The binder covers a largely polar surface of its target, a DUF6075 family protein from an unclassified Clostridium. Two loops and the neighbouring helices present charged side chains, amides and exposed backbone. The binder is a nanobody, and residues are numbered sequentially along each chain. All structures and binding effects here are computed, not measured.

Target sequence: MKFLSKEHEERFNQCILKDRTASTDVERYALFYILSGSKDIWRKGVEKFYSFENQGILKSGLRIDLCTSSRASIKLAFNLYNGATIGKDISVMDIFTSLDTENKKLALTAIEYRVMGCK

Starting nanobody: QVQLQESGGGLVQPGGSLRLSCAASGRSISDYDGSWFRQAPGKEREFVATARRGSGRTFYADSVQGRFTVSRDNAKNTVYLQMNSLKPEDTAVYYCAISEDGARRRPDGYWGQGTQVTVSS

The two are predicted to dock like this:
């Protein structure tokens, strides 16, 4: 899995460590890759979007103040996790037309990992 | 409004098999993950198995891997748990849950009332 920066990788590893995520868990790997790769999402706090206690997504996170690109990233992250279609405008074109360039890179990497499995 | 009804529990000898069903009403299960949890006396409720929405990918607790099979039938709005090679350690109340959050400990969603499975000579 290619990270956007060393900081992205460090944030991702913090999520994996806190969650005790198995190295084969492509669902949580793809989720944490997106949640740790956006500065806007990370600043809001991963715990707004994922419960480490319950080990599940928090759809209430989509109700917080997020820019358009971050909101689309979260919608995609939730869909890659367990197929959730939370909120409006969840089609591929809706998501990708809302993403900025950096979040498009995150999205494509996360999709590849999630779909192709652990390589 | 949403109701889950488990069935298929009972008394069975070690090595035997049971099939649990969880029939949902009020909502289509196609929009939810379907999960089974169990709770033995004096223990915390523990994860058993999940069938994801959409893809239908399945996940199992290590203690049941290879012996239990979770499945779903969206047309019948039902989640199933086939339990083979049952052991006394499998004795518990089995709960069905459906949820959107994909949680592995306590899904925030809808739960059934539970069905007793007892594995005893």
């Amino acid at each position: 899995m290619k990270f956007l920066s060393k900081e992205h990788e460090e944030r991702f590893n913090q999520c994996i460590l806190k969650d005790r995520t198995a190295s084969t868990d492509v669902e949580r790997y793809a989720l944490f890759y997106i949640l740790s790769g956006s500065k806007d999402i990370w600043r809001k706090g991963v715990e707004k979007f994922y419960s480490f206690e319950n080990q599940g997504i928090l759809k209430s996170g989509l109700r917080i103040d997020l820019c358009t690109s971050s909101r689309a990233s979260i919608k995609l992250a939730f869909n890659l996790y367990n197929g959730a279609t939370i909120g409006k405008d969840i089609s591929v074109m809706d998501i990708f037309t809302s993403l900025d360039t950096e979040n498009k890179k995150l999205a494509l990497t996360a999709i590849e990992y999630r779909v192709m499995g652990c390589k | 409004q949403v109701q889950l009804q488990e069935s298929g529990g009972g008394l069975v000898q070690p090595g035997g098999s049971l099939r649990l069903s969880c029939a949902a009403s009020g909502r289509s299960i196609s929009d939810y993950d379907g999960s089974w949890f169990r709770q033995a006396p004096g223990k915390e409720r523990e994860f058993v198995a999940t069938a994801r929405r959409g893809s239908g990918r399945t996940f199992y607790a290590d203690s049941v891997q290879g012996r239990f099979t979770v499945s779903r039938d969206n047309a019948k709005n039902t989640v199933y748990l086939q339990m083979n090679s049952l052991k006394p350690e499998d004795t518990a109340v089995y709960y069905c849950a459906i949820s959107e959050d994909g949680a592995r400990r306590r899904p925030d969603g809808y739960w059934g009332q539970g069905t007793q499975v007892t594995v005893s000579s």

The nanobody's CDR3 runs along target residues Asn54 to Ile57, while its CDR2 faces Glu27 and Asn82. Each variant is compared with the parent sequence, the best design so far.

## Variant 1

Do D101N and A103G reduce binding? In CDR3, Asp101 pairs its backbone with target Ile57, and Ala103 rests against target Asn54.

Prediction: Yes, they reduce it. Asn101 keeps the Ile57 contacts, but Gly103 only grazes the target. Losing the methyl group may cost packing, though the changes are not tested separately.

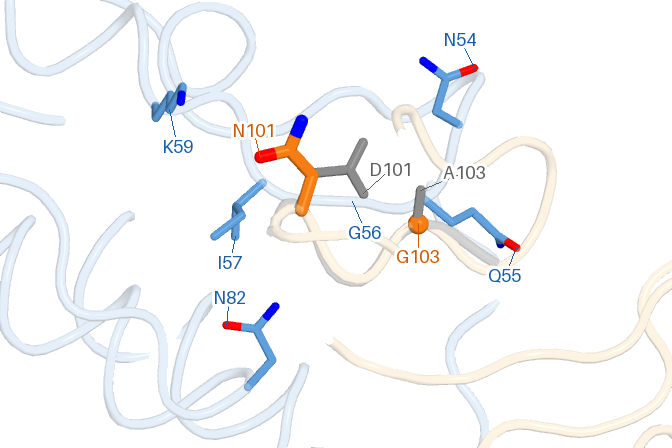
D101N and A103G near target Asn54 and Ile57, with old side chains gray, new ones orange and target residues blue. In every panel, a dashed line is a polar contact in that particular model; the description keeps to bonds found in a majority of the models.

## Variant 2

Could A103G with R104T give a tighter hold? Ala103 lies against target Asn54. Arg104 forms salt bridges with target Asp25 and Glu27 but sits near the positive Arg28.

Prediction: No, a looser hold. Thr104 hydrogen-bonds to target Arg28 and Gln55, and Gly103 makes little contact. The new bonds may not repay the lost salt bridges and packing here.

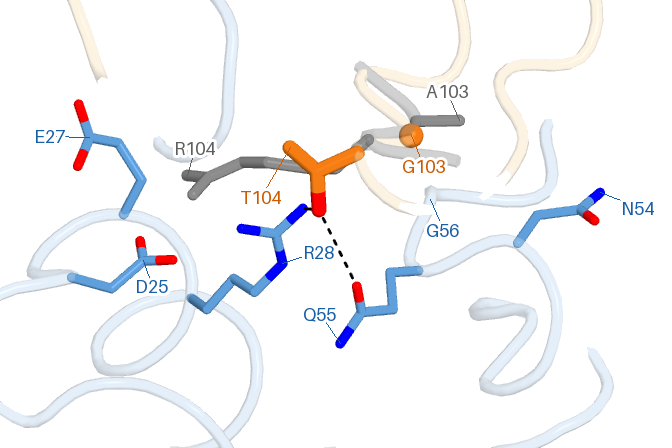
R104T and A103G beside target Asp25, Glu27, Arg28 and Gln55.

## Variant 3

Would a variant with R53Q, F59M and D101N lose grip? In CDR2, Arg53 skims the target's Asn82 to Thr85 stretch and Phe59 leans on target Glu27. Asp101 lies along target Ile57.

Prediction: Yes, its grip loosens. Gln53 packs against target Asn82 and Ala84, and Asn101 stays on Ile57. Met59 hardly reaches the target and binder Arg104 loses its salt bridge to Glu27, which may explain the decline.

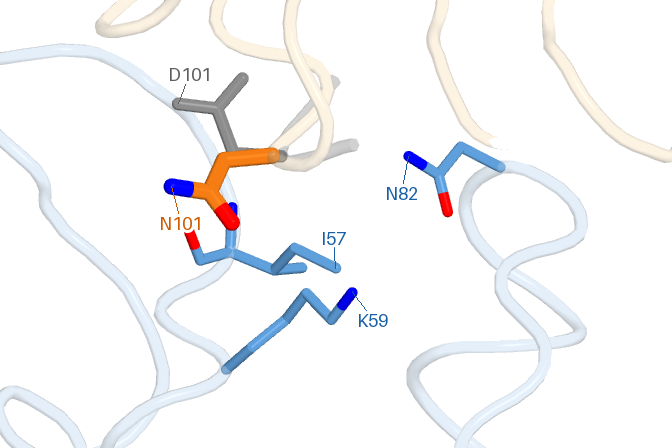
D101N beside target Ile57, Lys59 and Asn82.

## Variant 4

Do R53Q, D101N and R104T weaken or strengthen the grip? Arg53 brushes target Asn82, Asp101 contacts target Ile57, and Arg104 bridges to target Asp25 and Glu27.

Prediction: They weaken it greatly. No reliable bound arrangement emerges, so contacts cannot show why.

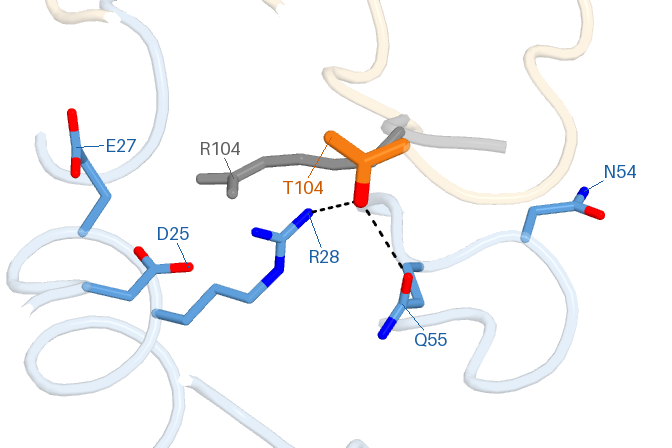
R104T near target Asp25, Glu27 and Arg28.

## Variant 5

What consequence do F59M, A103G and R104T have for binding? Phe59 rests on target Glu27, Ala103 on target Asn54, and Arg104 pairs with target Asp25 and Glu27.

Prediction: Binding becomes stronger, and this becomes the parent sequence. Thr104 hydrogen-bonds to target Arg28 and Gln55, and binder Arg52 gains a hydrogen bond to target Tyr81. Only F59M separates this from variant 2, so methionine helps in this setting. Since it scarcely touches Glu27, its flexibility may act by letting neighbours settle.

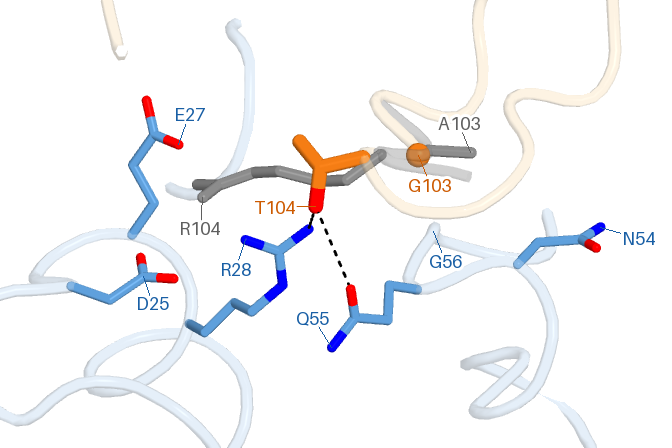
R104T and A103G with target Glu27, Arg28, Asn54 and Gln55.

## Variant 6

Where do R53Q and D101N belong: stronger binder, weaker binder or no change? Arg53 now hydrogen-bonds to the backbone of target Asn82, and Asp101 lies against target Gly56 and Ile57.

Prediction: Stronger binder, and both changes are carried forward. Gln53 packs against target Asn82 and Ala84, while Asn101 adds a hydrogen bond to the backbone of target Lys59. Binder Gly54 and Ser55 gain backbone bonds to Asn82. The same pair fares poorly in variants 3 and 4, so its benefit appears to depend on the surrounding sequence.

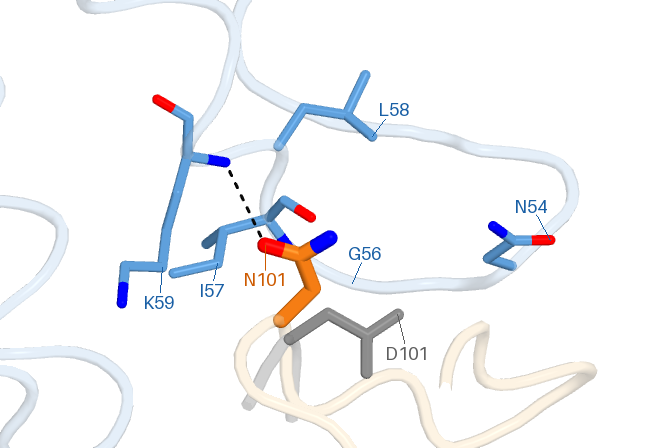
D101N beside target Gly56, Ile57 and Lys59.

## Variant 7

Do D33A, Q53W and T104G reduce binding? Asp33 in CDR1 hydrogen-bonds to target Asn82, Gln53 packs beside it, and Thr104 bonds to target Arg28 and Gln55.

Prediction: Yes, sharply, and the binder finds no dependable placement. Alanine and glycine cannot make side-chain hydrogen bonds, and tryptophan may crowd Asn82. Any of these could contribute.

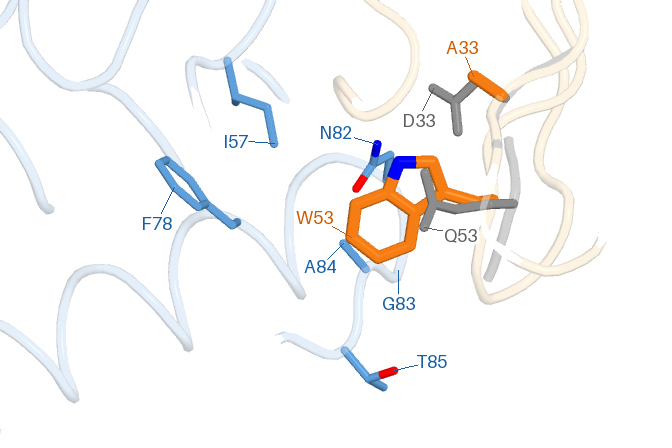
Q53W and D33A, overlaid on the parent's pose, near target Asn82 and Ala84.

## Variant 8

Could S55R and R105W tighten the hold? Ser55 pairs its backbone with target Asn82. Arg105 hydrogen-bonds to the backbones of target Asp19 and Phe52.

Prediction: No, a much looser hold, with no trustworthy model of the complex. Tryptophan probably cannot reproduce arginine's reach to those backbone oxygens, although S55R may share the blame.

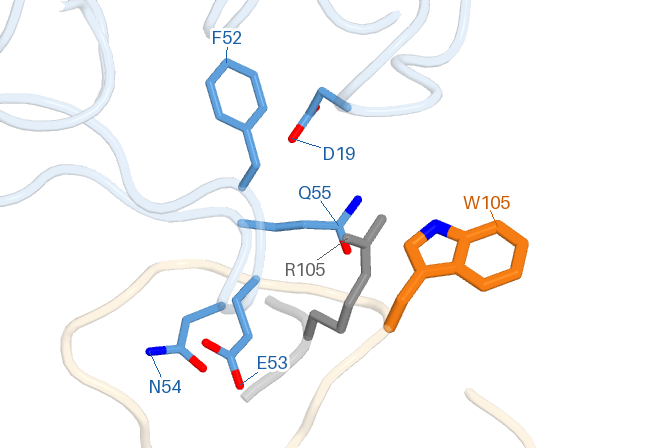
R105W near target Asp19, Phe52 and Asn54.

## Variant 9

Would a variant with S55H and R57L lose grip? Ser55 has a backbone bond to target Asn82. Arg57 forms a salt bridge with target Glu27 but lies near the positive Arg114.

Prediction: No, its grip tightens, and it becomes the parent sequence. His55 has no lasting target contact, and Leu57 only brushes target Asn82, Gly83 and Arg114. Relief of repulsion from Arg114 may outweigh the lost bonds, but neither change is isolated.

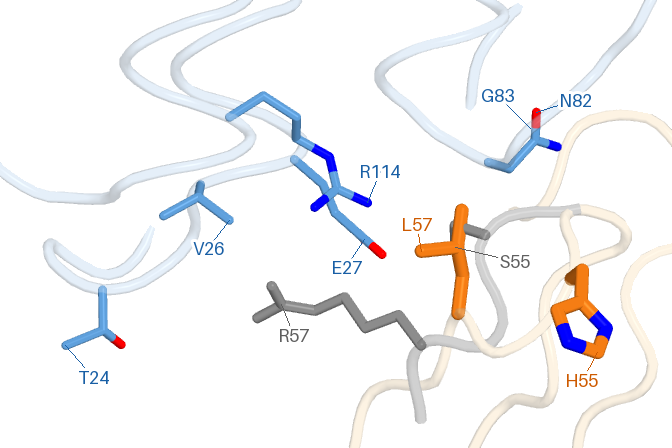
R57L and S55H near target Glu27, Asn82 and Arg114.

## Variant 10

Do D33S, Q53K and R106K weaken or strengthen the grip? Asp33 and Gln53 both contact target Asn82, and Arg106 forms a salt bridge with target Glu53.

Prediction: They weaken it severely, leaving the binder's position uncertain. Lys106 preserves the positive charge, but serine may be too short to replace Asp33 at Asn82. The cause remains unresolved.

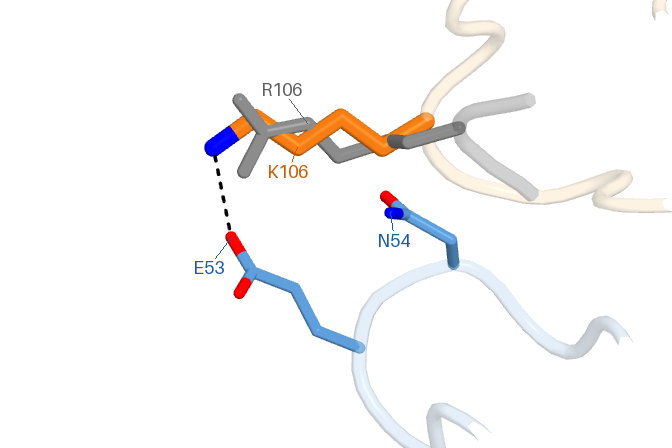
R106K beside target Glu53 and Asn54.

## Variant 11

What consequence do the reversions M59F, N101D and T104R have? Met59 lightly touches the target around Glu27, Asn101 bonds to the target's Ile57 and Lys59 backbone, and Thr104 to target Arg28 and Gln55.

Prediction: Binding becomes weaker. Phe59 packs against target Asp25 and Glu27, and Arg104 regains its salt bridges to them. However, Arg104 again sits near Arg28, Asp101 lacks the Lys59 bond, and binder Arg105 releases target Asp19. These costs apparently exceed the gains.

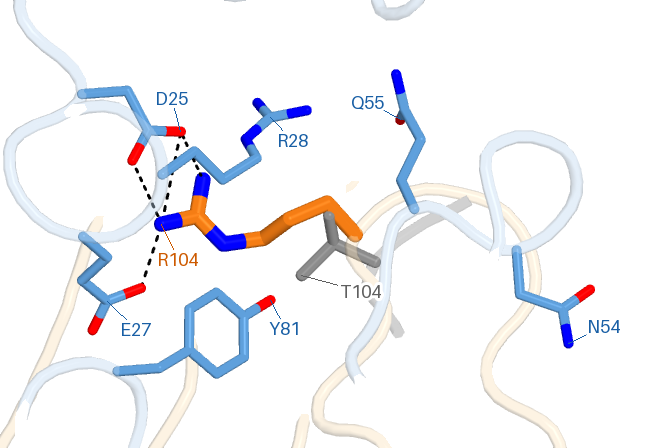
T104R among target Asp25, Glu27 and Arg28.

## Variant 12

Do D33G and R52N make a stronger binder, a weaker one or no difference? Asp33 bonds to target Asn82. Arg52 forms a salt bridge with target Glu27, hydrogen-bonds to Tyr81 and lies against Asn82.

Prediction: A far weaker binder, with no convincing bound arrangement. Glycine has no side chain, and asparagine lacks arginine's charge and length, so the pair probably strips support from around Asn82.

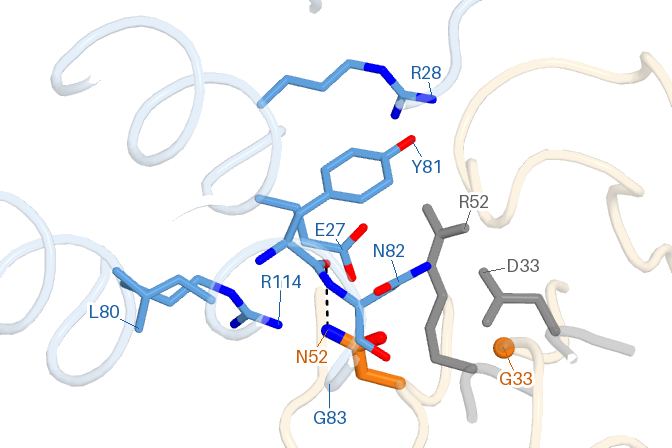
R52N and D33G near target Glu27, Tyr81 and Asn82.

## Variant 13

Do T104Y and R105K reduce binding? Thr104 hydrogen-bonds to target Arg28 and Gln55, and Arg105 to the backbones of target Asp19 and Phe52.

Prediction: Yes, they reduce it. Tyr104 bonds to target Glu27 and packs against Arg28 and Gln55, without threonine's side-chain bonds to them. Lys105 misses Asp19 and Phe52, suggesting that charge alone cannot replace arginine's branched hydrogen-bonding tip.

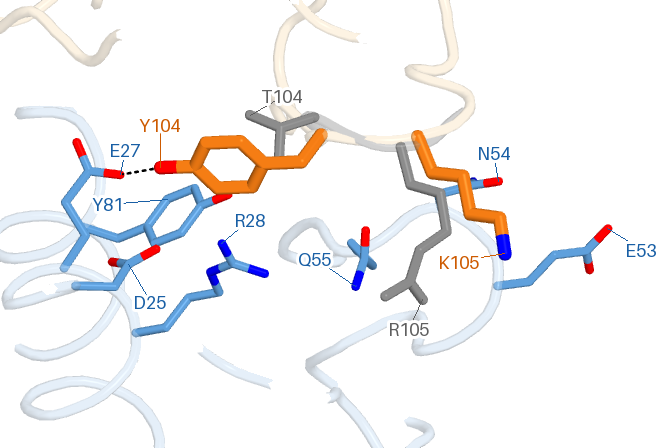
T104Y and R105K beside target Glu27, Arg28, Asn54 and Gln55.

## Variant 14

Could D33S, L57S and N101D give a tighter hold? Asp33 bonds to target Asn82, Leu57 grazes that same area, and Asn101 bonds to the target's Ile57 and Lys59 backbone.

Prediction: No, a far looser hold, and the complex cannot be placed reliably. Every variant that replaces Asp33 fares this badly, which points to its Asn82 bond, though other changes always accompany it.

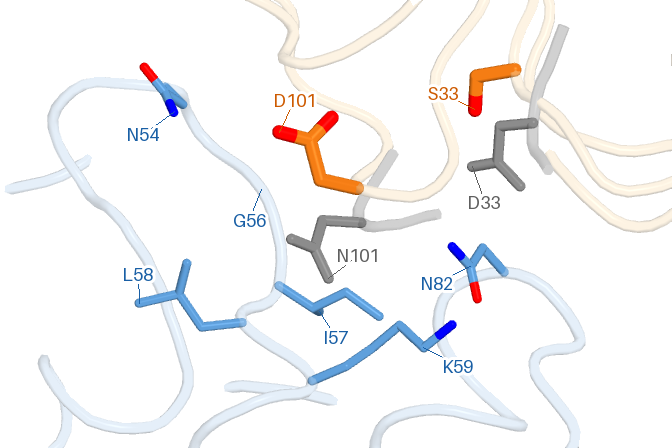
N101D and D33S near target Ile57, Lys59 and Asn82.

## Variant 15

Would a variant with G54W, R105K and P107D lose grip? Gly54 pairs its backbone with target Asn82, Arg105 reaches target Asp19 and Phe52, and Pro107 skims target Asn54.

Prediction: Yes, its grip loosens drastically, with no credible pose. Variant 13 still docks with Lys105, so suspicion falls on a bulky residue disturbing the glycine's backbone contact or on the loss of proline's rigidity.

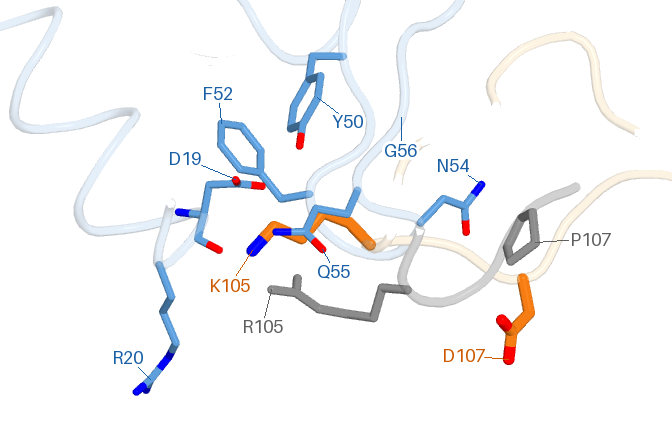
R105K and P107D, overlaid on the parent's pose, near target Asp19, Phe52 and Asn54.

## Variant 16

Do R52L and N101T weaken or strengthen the grip? Arg52 links target Glu27, Tyr81 and Asn82, while Asn101 contacts target Ile57 and Lys59.

Prediction: They weaken it greatly, and no clear binding position remains. Leucine can form neither of Arg52's polar links, and threonine may fall short of the Lys59 backbone.

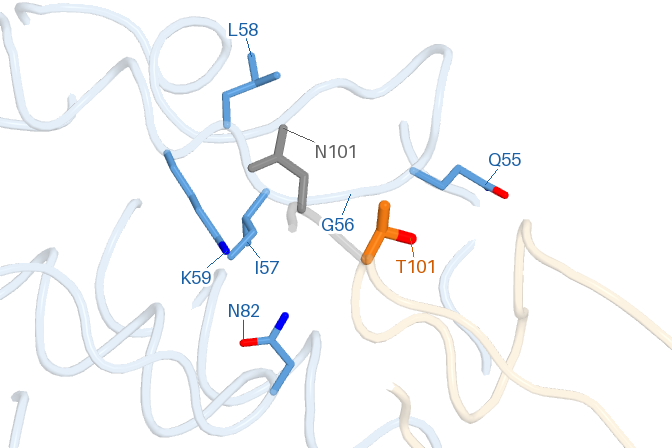
N101T beside target Ile57 and Lys59.

## Variant 17

What consequence do T104Y and R106H have? Thr104 bonds to target Arg28 and Gln55. Arg106 forms a salt bridge with target Glu53 and a backbone bond with Asn54.

Prediction: Binding becomes much weaker. Tyr104 sits as in variant 13, but His106 hardly reaches the target. Binder Arg52 and Arg105 also lose hydrogen bonds to target Tyr81 and Asp19, respectively. The shorter, mostly neutral histidine probably gives up a useful anchor at Glu53.

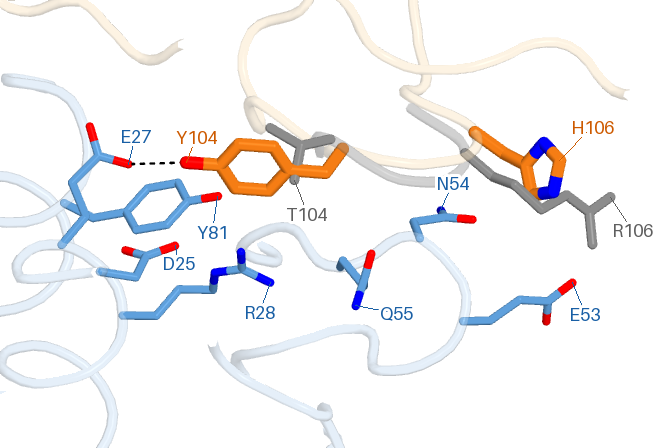
T104Y and R106H near target Glu27, Arg28, Glu53 and Asn54.

## What the target wants

The best design is variant 9, which carries R53Q, S55H, R57L, F59M, D101N, A103G and R104T. It is predicted to bind far better than the starting nanobody, with a confidently modelled interface.

Final sequence: QVQLQESGGGLVQPGGSLRLSCAASGRSISDYDGSWFRQAPGKEREFVATARQGHGLTMYADSVQGRFTVSRDNAKNTVYLQMNSLKPEDTAVYYCAISENGGTRRPDGYWGQGTQVTVSS

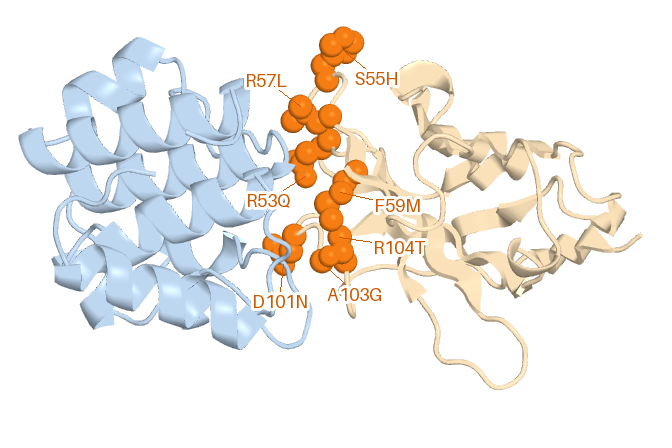
The final complex, with the target pale blue, the binder pale orange and side chains that differ from the start as orange spheres.

Around target Tyr81 and Asn82, the predictions favor a binder with Asp33 as a hydrogen-bond partner, Gln53 for packing and Gly54 for close backbone contact. They also favor the long, positive Arg52, which reaches target Glu27.

Along the target's Glu53 to Lys59 stretch, they favor a CDR3 that pairs backbone with backbone, with neutral, polar side chains at Asn101 and Thr104. Arginine is preferred at binder position 105 for the backbones of target Asp19 and Phe52, and at 106 for target Glu53. At the edge, flexible Met59 and uncharged Leu57 suit this design despite little direct contact.

The predictions argue against shortening binder residues 33, 52, 105 or 106, and against tryptophan at 53, 54 or 105. Arginine at 57 or 104 also appears less suitable, perhaps because its salt bridges come with a nearby positive target residue. These preferences come from combined changes, and several depend on the rest of the sequence.